Shaping a minibinder against a SUKH-4 family immunity protein

A helical tryptophan, flanked by a phenylalanine, a valine and a methionine, is the most distinctive residue of this site on a SUKH-4 family immunity protein from Streptomycetaceae. The binder is a 77-residue miniprotein with three helices. All structures and binding outcomes here come from computation, and none has been measured.

Target sequence: MGGIGRAVEVLDVHLAVGAAEGFGLVGAVAPIGGAGREREGARWVGDDYGTNLWVEDGSGAVVSAMPGVVERRFVNSGFDRFTACLDLFGRWVAVMEAGGEPEPPDEDEVDALARGLASVDGAALEGPDHWWSLVIEQIRDGLI

Starting binder: MRSKSEIADEFYEVYKETLKELRKKYGIPREVFKAPSKSEIEEMLESAFEGGDDSDVEEYARAFAKAKVEAYRRRRR

In silico complex, binder last:
Amino acid sequence: MGGIGRAVEVLDVHLAVGAAEGFGLVGAVAPIGGAGREREGARWVGDDYGTNLWVEDGSGAVVSAMPGVVERRFVNSGFDRFTACLDLFGRWVAVMEAGGEPEPPDEDEVDALARGLASVDGAALEGPDHWWSLVIEQIRDGLI
Amino acid sequence: MRSKSEIADEFYEVYKETLKELRKKYGIPREVFKAPSKSEIEEMLESAFEGGDDSDVEEYARAFAKAKVEAYRRRRR
Repeated sequence: MGGIGRAVEVLDVHLAVGAAEGFGLVGAVAPIGGAGREREGARWVGDDYGTNLWVEDGSGAVVSAMPGVVERRFVNSGFDRFTACLDLFGRWVAVMEAGGEPEPPDEDEVDALARGLASVDGAALEGPDHWWSLVIEQIRDGLI
Repeated sequence: MRSKSEIADEFYEVYKETLKELRKKYGIPREVFKAPSKSEIEEMLESAFEGGDDSDVEEYARAFAKAKVEAYRRRRR
């Protein structure tokens, strides 16, 4: 769990209590109100303070979707892979922070993060609109 | 009348610039905030601007950024 705490902080991710229990994060997640948290065939596992995060019952995939919006955005092939990607991201951030404050990270540092995420979950960056692909894009854009 | 794509581009740029200002103001690391995708912004703005009035997109983007920062700061207190 070394990097998960930093990753959820940086990415504004809030895990549902039940989803966080195995990671010692119980009580750190403030769920958003219930009206946007019901979706047939999926289990709510948290949010990124703008979209809900779901695990789809059939596939086990983690997806994100805004409340009231049909469009879904792929996050990870499974919840375990999502938490592994969060850990990898948080460790990457810790390394960047320990090295001072380069702004932005150089291309090699971002490329290393992207390769790491893909090695954890080959699907994570396969589409340009995937959740992790947007994280990488926003790092390169200087937003994150 | 502007397209959804143009309005979403304006939202994103105003959101990004407002966050940069607020991060400097409060000493917040640049790594703490993610933006919605362009398609998510387009759908969010459809809901927010029922009736077709997009003259307030700049104010809405600033308010969205301020809400993100306020929530972050509350978690830190």

Each candidate is compared with the reference, the best design so far. Initially this is the starting binder, which cannot be placed reliably on the target.

Lys16Ile, in the binder's first helix, ranks worse. A flexible cation becomes a branched hydrocarbon, but neither version has a dependable pose, so no contact explains the result.

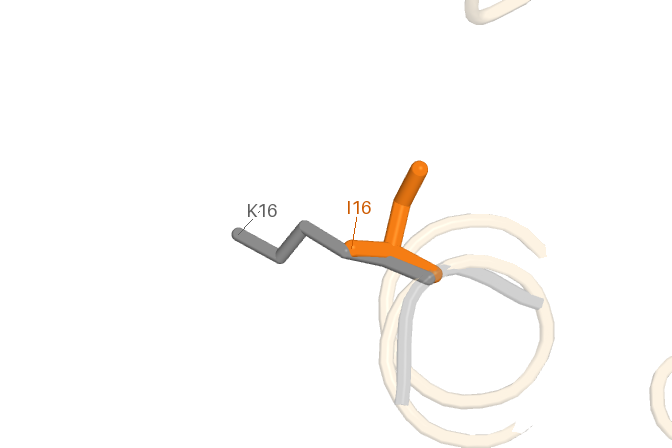
Lys16Ile, old side chain gray and new orange, with no target residue near enough to appear in blue. In every panel, a dashed line is a polar contact in that particular model; the text goes by what most predictions agree on, which may be fewer bonds.

Leu19Tyr + Glu43Ser + Arg76Gln, one replacement in each helix, gives a poorer predicted binder. Its placement stays uncertain, and the three effects cannot be separated.

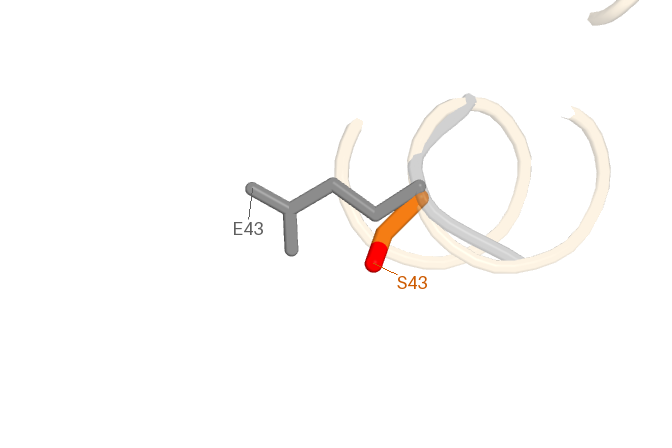
Glu43Ser, with no target residue close enough to draw.

Lys68Val, in the third helix, ranks worse. Valine removes a charge and generally suits helices less well than lysine, though there is no trustworthy interface to interpret.

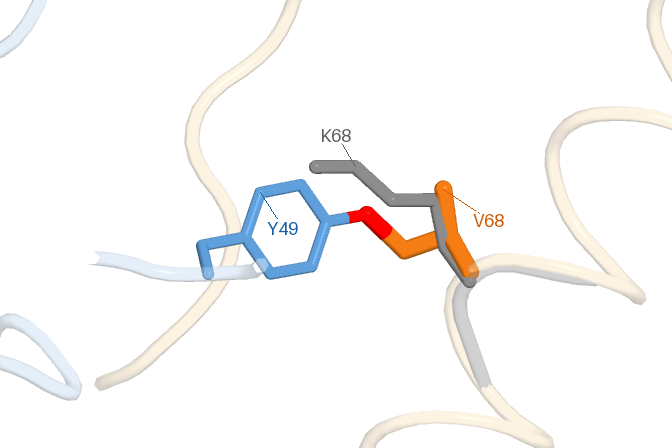
Lys68Val beside target Tyr49.

Phe33Tyr + Ala67Val + Arg76Gln is a poorer predicted binder. It adds a hydroxyl to the loop after the first helix and alters the third helix, without settling on the target.

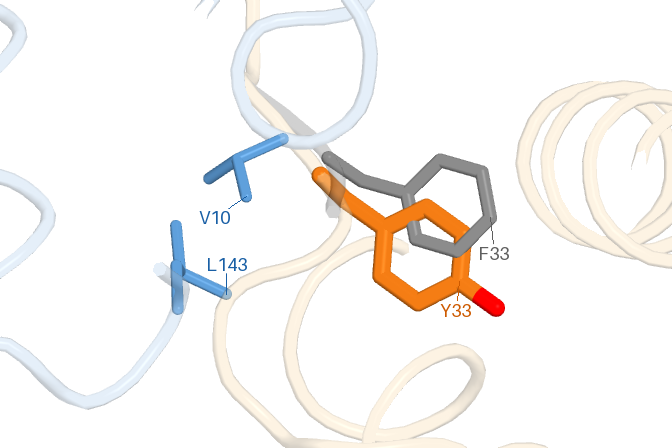
Phe33Tyr with target Val10 and Leu143.

With Arg30Gln + Glu40Ala + Arg76Ala, the design ranks worse. Charges disappear from the loop and the second and third helices, but the unresolved pose leaves the cause open.

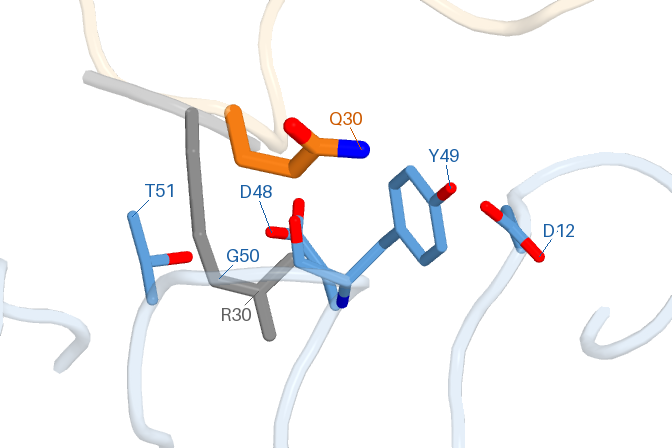
Arg30Gln with target Asp12, Asp48 and Tyr49.

Glu40Arg makes a poorer predicted binder. This charge reversal in the second helix yields no reliable contacts to account for the decline.

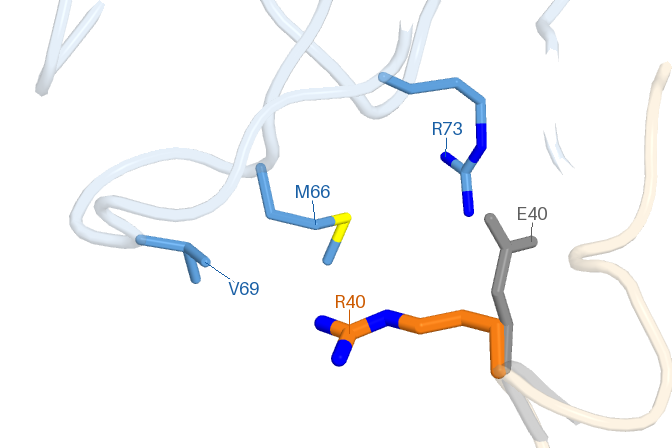
Glu40Arg with target Met66, Val69 and Arg73.

Glu43Lys ranks about the same. Reversing a charge one turn further along leaves the placement in doubt, and the starting binder remains the reference.

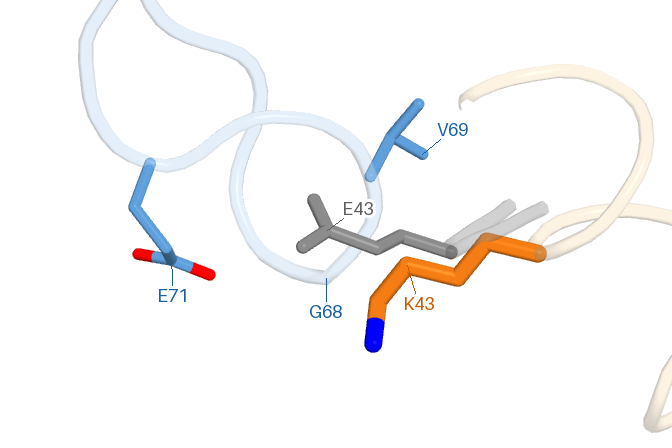
Glu43Lys with target Gly68, Val69 and Glu71.

Leu19Ile, in the first helix, is a better predicted binder and becomes the reference. The complex now has a credible pose, with Ile19 resting against target Leu143. Isoleucine matches leucine in size but branches nearer the backbone, so the benefit probably lies in shape. The bulkier tyrosine tried here came with other replacements and says little by itself.

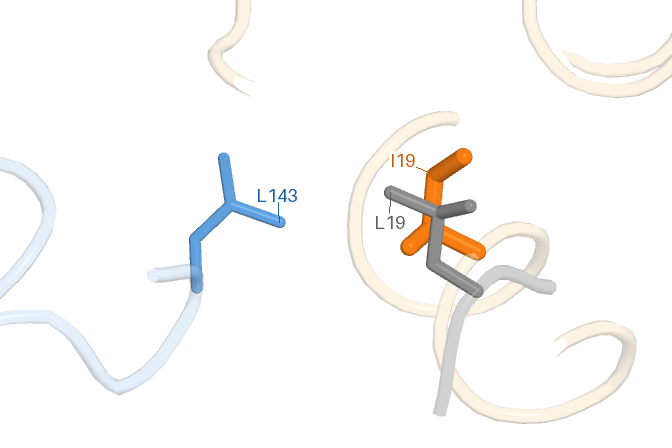
Leu19Ile beside target Leu143.

Lys68Phe ranks far worse. In the reference, Lys68 lies against target Tyr49 and hydrogen bonds to its backbone, whereas the candidate has no reliable pose. A phenyl ring may seem a natural partner for tyrosine, but this position appears to prefer a long, flexible chain with a polar tip, which valine also lacks.

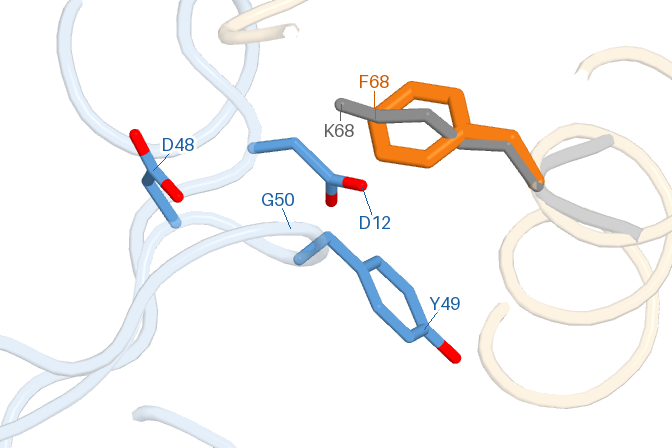
Lys68Phe with target Asp12, Asp48, Tyr49 and Gly50.

Tyr12Phe, in the first helix, yields a poorer predicted binder. Tyr12 hydrogen bonds to target Asp141 and touches target Leu143. Removing only its hydroxyl makes the whole placement uncertain, suggesting that this polar group helps position the helix.

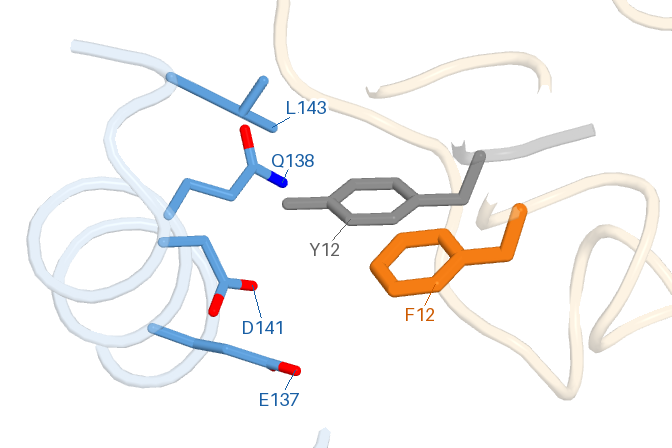
Tyr12Phe with target Glu137, Gln138, Asp141 and Leu143.

Glu31Tyr, in the loop, ranks far better and joins Ile19 in the reference. The glutamate contacts only target Ile144. The tyrosine keeps that neighbor, nestles among target Val10, Phe89, Trp92, Val93, Pro105 and Ile139, and forms a main-chain hydrogen bond with the backbone of target Leu11. The likely explanation is that an aromatic ring fills a hydrophobic pocket where a carboxylate would be costly to bury. Elsewhere, binder Lys16 gains a salt bridge to target Asp141, and binder Arg30 a hydrogen bond to the backbone of target Pro102.

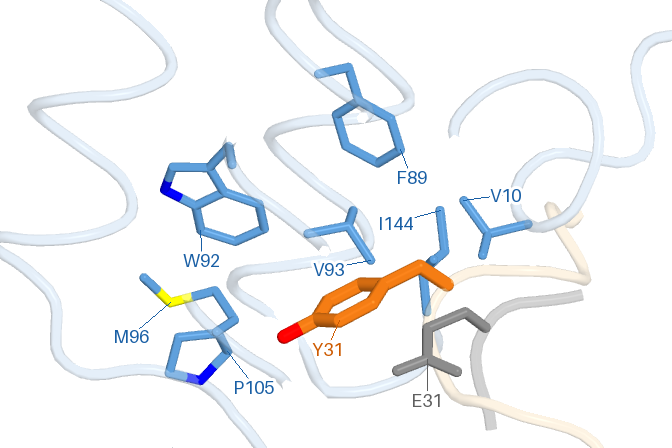
Glu31Tyr among target Val10, Phe89, Trp92, Val93, Met96, Pro105 and Ile144.

Arg23Phe, in the first helix, ranks worse. The arginine forms a salt bridge with target Glu103, while the phenylalanine finds no lasting partner. Binder Tyr12 loses its contact with target Asp141, and Lys16 its salt bridge there. New packing of binder Lys34 and Ala35 against target Val135 and Leu143, respectively, apparently does not compensate.

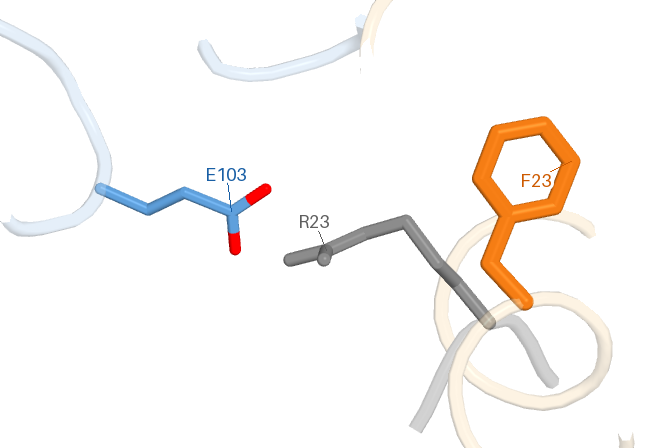
Arg23Phe beside target Glu103.

Arg75Trp, late in the third helix, is a poorer predicted binder. Arg75 pairs with target Asp47, hydrogen bonds to His14 and lies against Tyr49, but tryptophan merely grazes Tyr49. Binder Glu43, Phe64 and Arg76 also lose contacts. Aromatic bulk seems a weak substitute for a guanidinium group, which offers both charge and hydrogen bond donors.

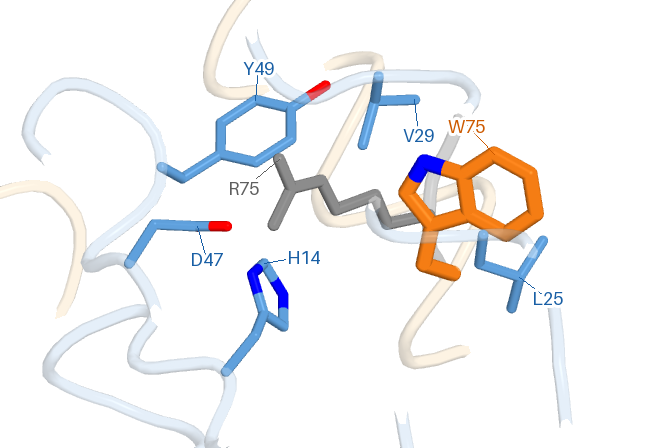
Arg75Trp with target His14, Asp47 and Tyr49.

Ala35Pro + Glu40Ser + Arg76Glu leaves the ranking essentially unchanged and is not kept. Proline preserves the backbone hydrogen bond to target Gln138 and adds packing against Gln138 and Leu143. Serine gives up the glutamate's contact with target Met66 and its salt bridge to Arg73. At binder position 76, a salt bridge to target Asp12 and a hydrogen bond to the Glu9 backbone give way to a like charge near Glu9. Binder Tyr12 also lets go of target Asp141, so that bond is not always decisive. Gains and losses may cancel, but no replacement can be judged alone.

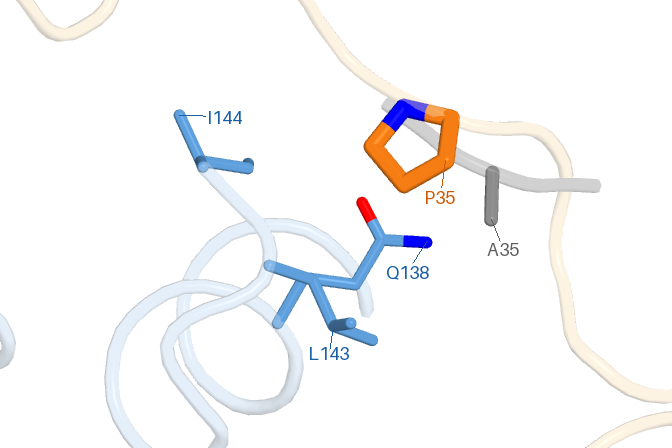
Ala35Pro with target Gln138, Leu143 and Ile144.

Lys68Phe, now on the reference containing Tyr31, ranks far worse. The ring only brushes target Tyr49, and the hydrogen bond to its backbone is gone. Binder Lys16 loses its salt bridge to target Asp141, Tyr31 its contact with target Ile139, and Val32 its backbone pairing with target Val10. These scattered losses suggest that the ring disturbs how the whole binder sits.

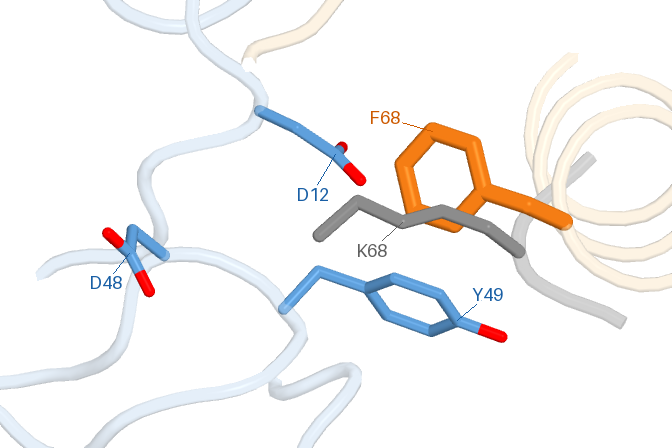
Lys68Phe with target Asp12, Asp48 and Tyr49.

Arg30Glu, in the loop, produces a poorer predicted binder. Arginine forms a salt bridge with target Glu103 and donates a hydrogen bond to the Pro102 backbone. Glutamate does neither and just skims target Val10. The salt bridges from binder Arg23 and Arg75 vanish too, as does the Lys68 hydrogen bond. A negative charge is probably unwelcome beside this acidic target loop.

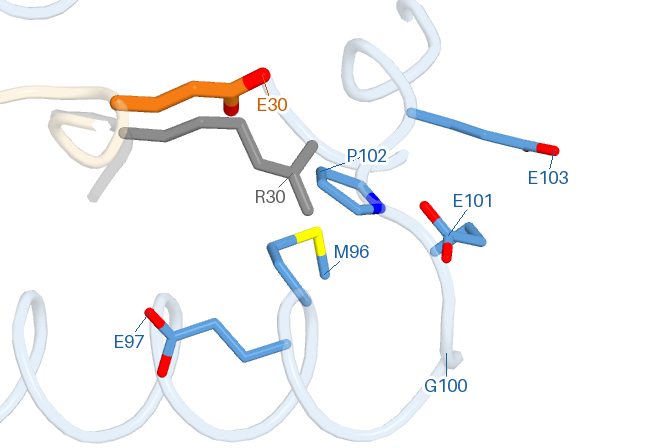
Arg30Glu with target Glu97, Glu101, Pro102 and Glu103.

Tyr12Thr + Phe33Glu + Arg76Met ranks far worse. In the reference, Tyr12 engages target Asp141 and Leu143, Phe33 lightly touches a hydrophobic patch, and Arg76 holds target Asp12 and the Glu9 backbone. The candidate cannot be docked with confidence. Losing Tyr12 plausibly contributes, given the result for Tyr12Phe, but the blame cannot be apportioned.

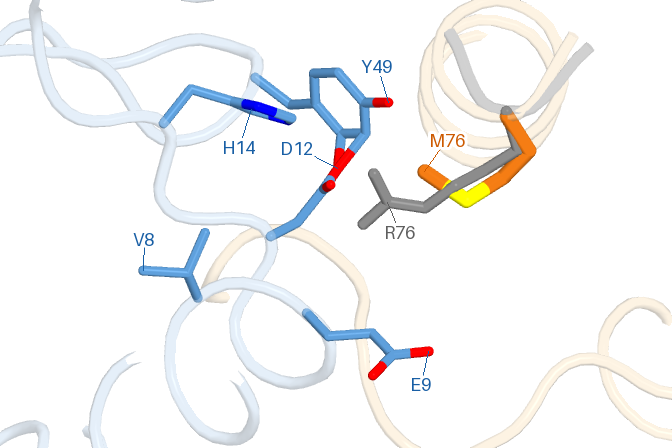
Arg76Met with target Glu9, Asp12, His14 and Tyr49.

Lys34Asn + Phe64Tyr + Ala71Glu is a better predicted binder, and all three replacements enter the reference. In the loop, Lys34 has a salt bridge to target Asp48 and touches Leu11, Trp131 and Ile144. The shorter asparagine hydrogen bonds to Asp48 and stays against Ile144. In the third helix, Tyr64 meets target Met66 more lightly than phenylalanine does, while Glu71 lies against target Tyr49, which alanine scarcely reaches. Binder Tyr31 exchanges target Ile139 for Met96, and binder Val32 shifts its backbone pairing from target Val10 to Asp12. The gain may reflect a reseated loop or better coverage of Tyr49, but the credit belongs to the set.

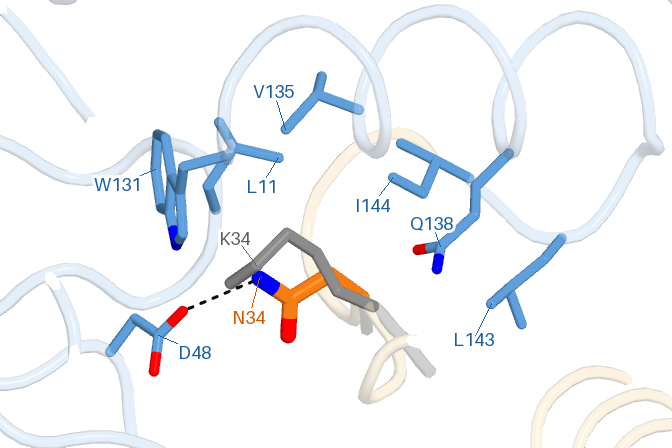
Lys34Asn with target Leu11, Asp48, Trp131 and Ile144.

Asn34Leu + Ile41Arg + Lys66Arg ranks about level with the reference and is not adopted. Leucine trades the asparagine's contacts for packing against target Trp131, Leu134, Val135 and Gln138. Binder positions 41 and 66 have no persistent target partner before or after. Some contacts appear elsewhere, but binder Ile19 leaves target Leu143 and Tyr31 loses its backbone bond to target Leu11, which may offset the new packing.

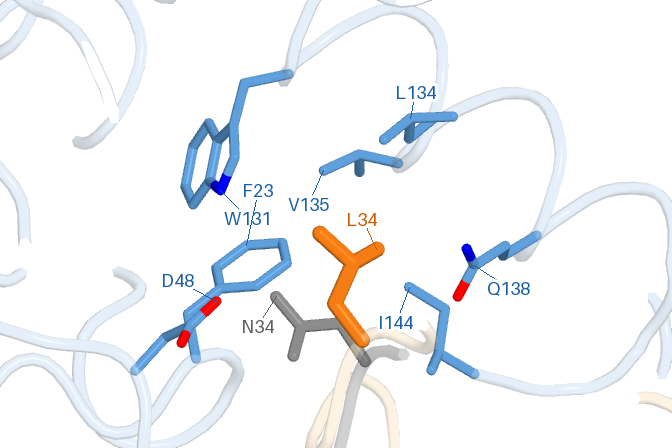
Asn34Leu with target Asp48, Trp131, Leu134, Val135 and Gln138.

The best design overall carries Leu19Ile + Glu31Tyr + Lys34Asn + Phe64Tyr + Ala71Glu. It is a far better predicted binder than the start, with a confidently modelled interface.

Final binder: MRSKSEIADEFYEVYKETIKELRKKYGIPRYVFNAPSKSEIEEMLESAFEGGDDSDVEEYARAYAKAKVEEYRRRRR

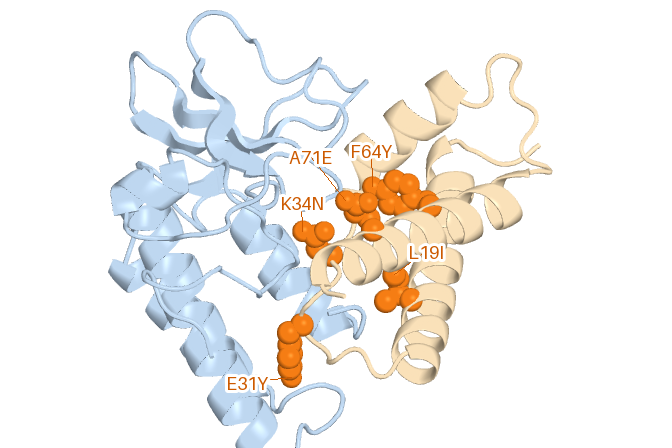
The final complex, with the target pale blue, the binder pale orange and side chains that differ from the start as orange spheres.

Above all, the predictions favor a tyrosine at binder position 31, seated against target Phe89, Trp92, Val93, Met96 and Ile144, with the loop backbone paired to target Leu11 and Asp12. In the first helix they favor isoleucine at 19, joining Tyr12, Tyr15 and Lys16 around target Leu143, and a ring at 12 that keeps its hydroxyl for target Asp141.

Around these hydrophobic contacts, the predictions favor long, positively charged binder side chains: arginine at 23 and 30 near target Glu103, arginine at 75 for target Asp47 and His14, and lysine at 68 against target Tyr49. Position 34 appears more tolerant, although it is only varied in combinations. The replacements to avoid are an acid at 30 or 31, loss of the tyrosine at 12, and aromatic rings in place of the basic residues at 23, 75 and especially 68.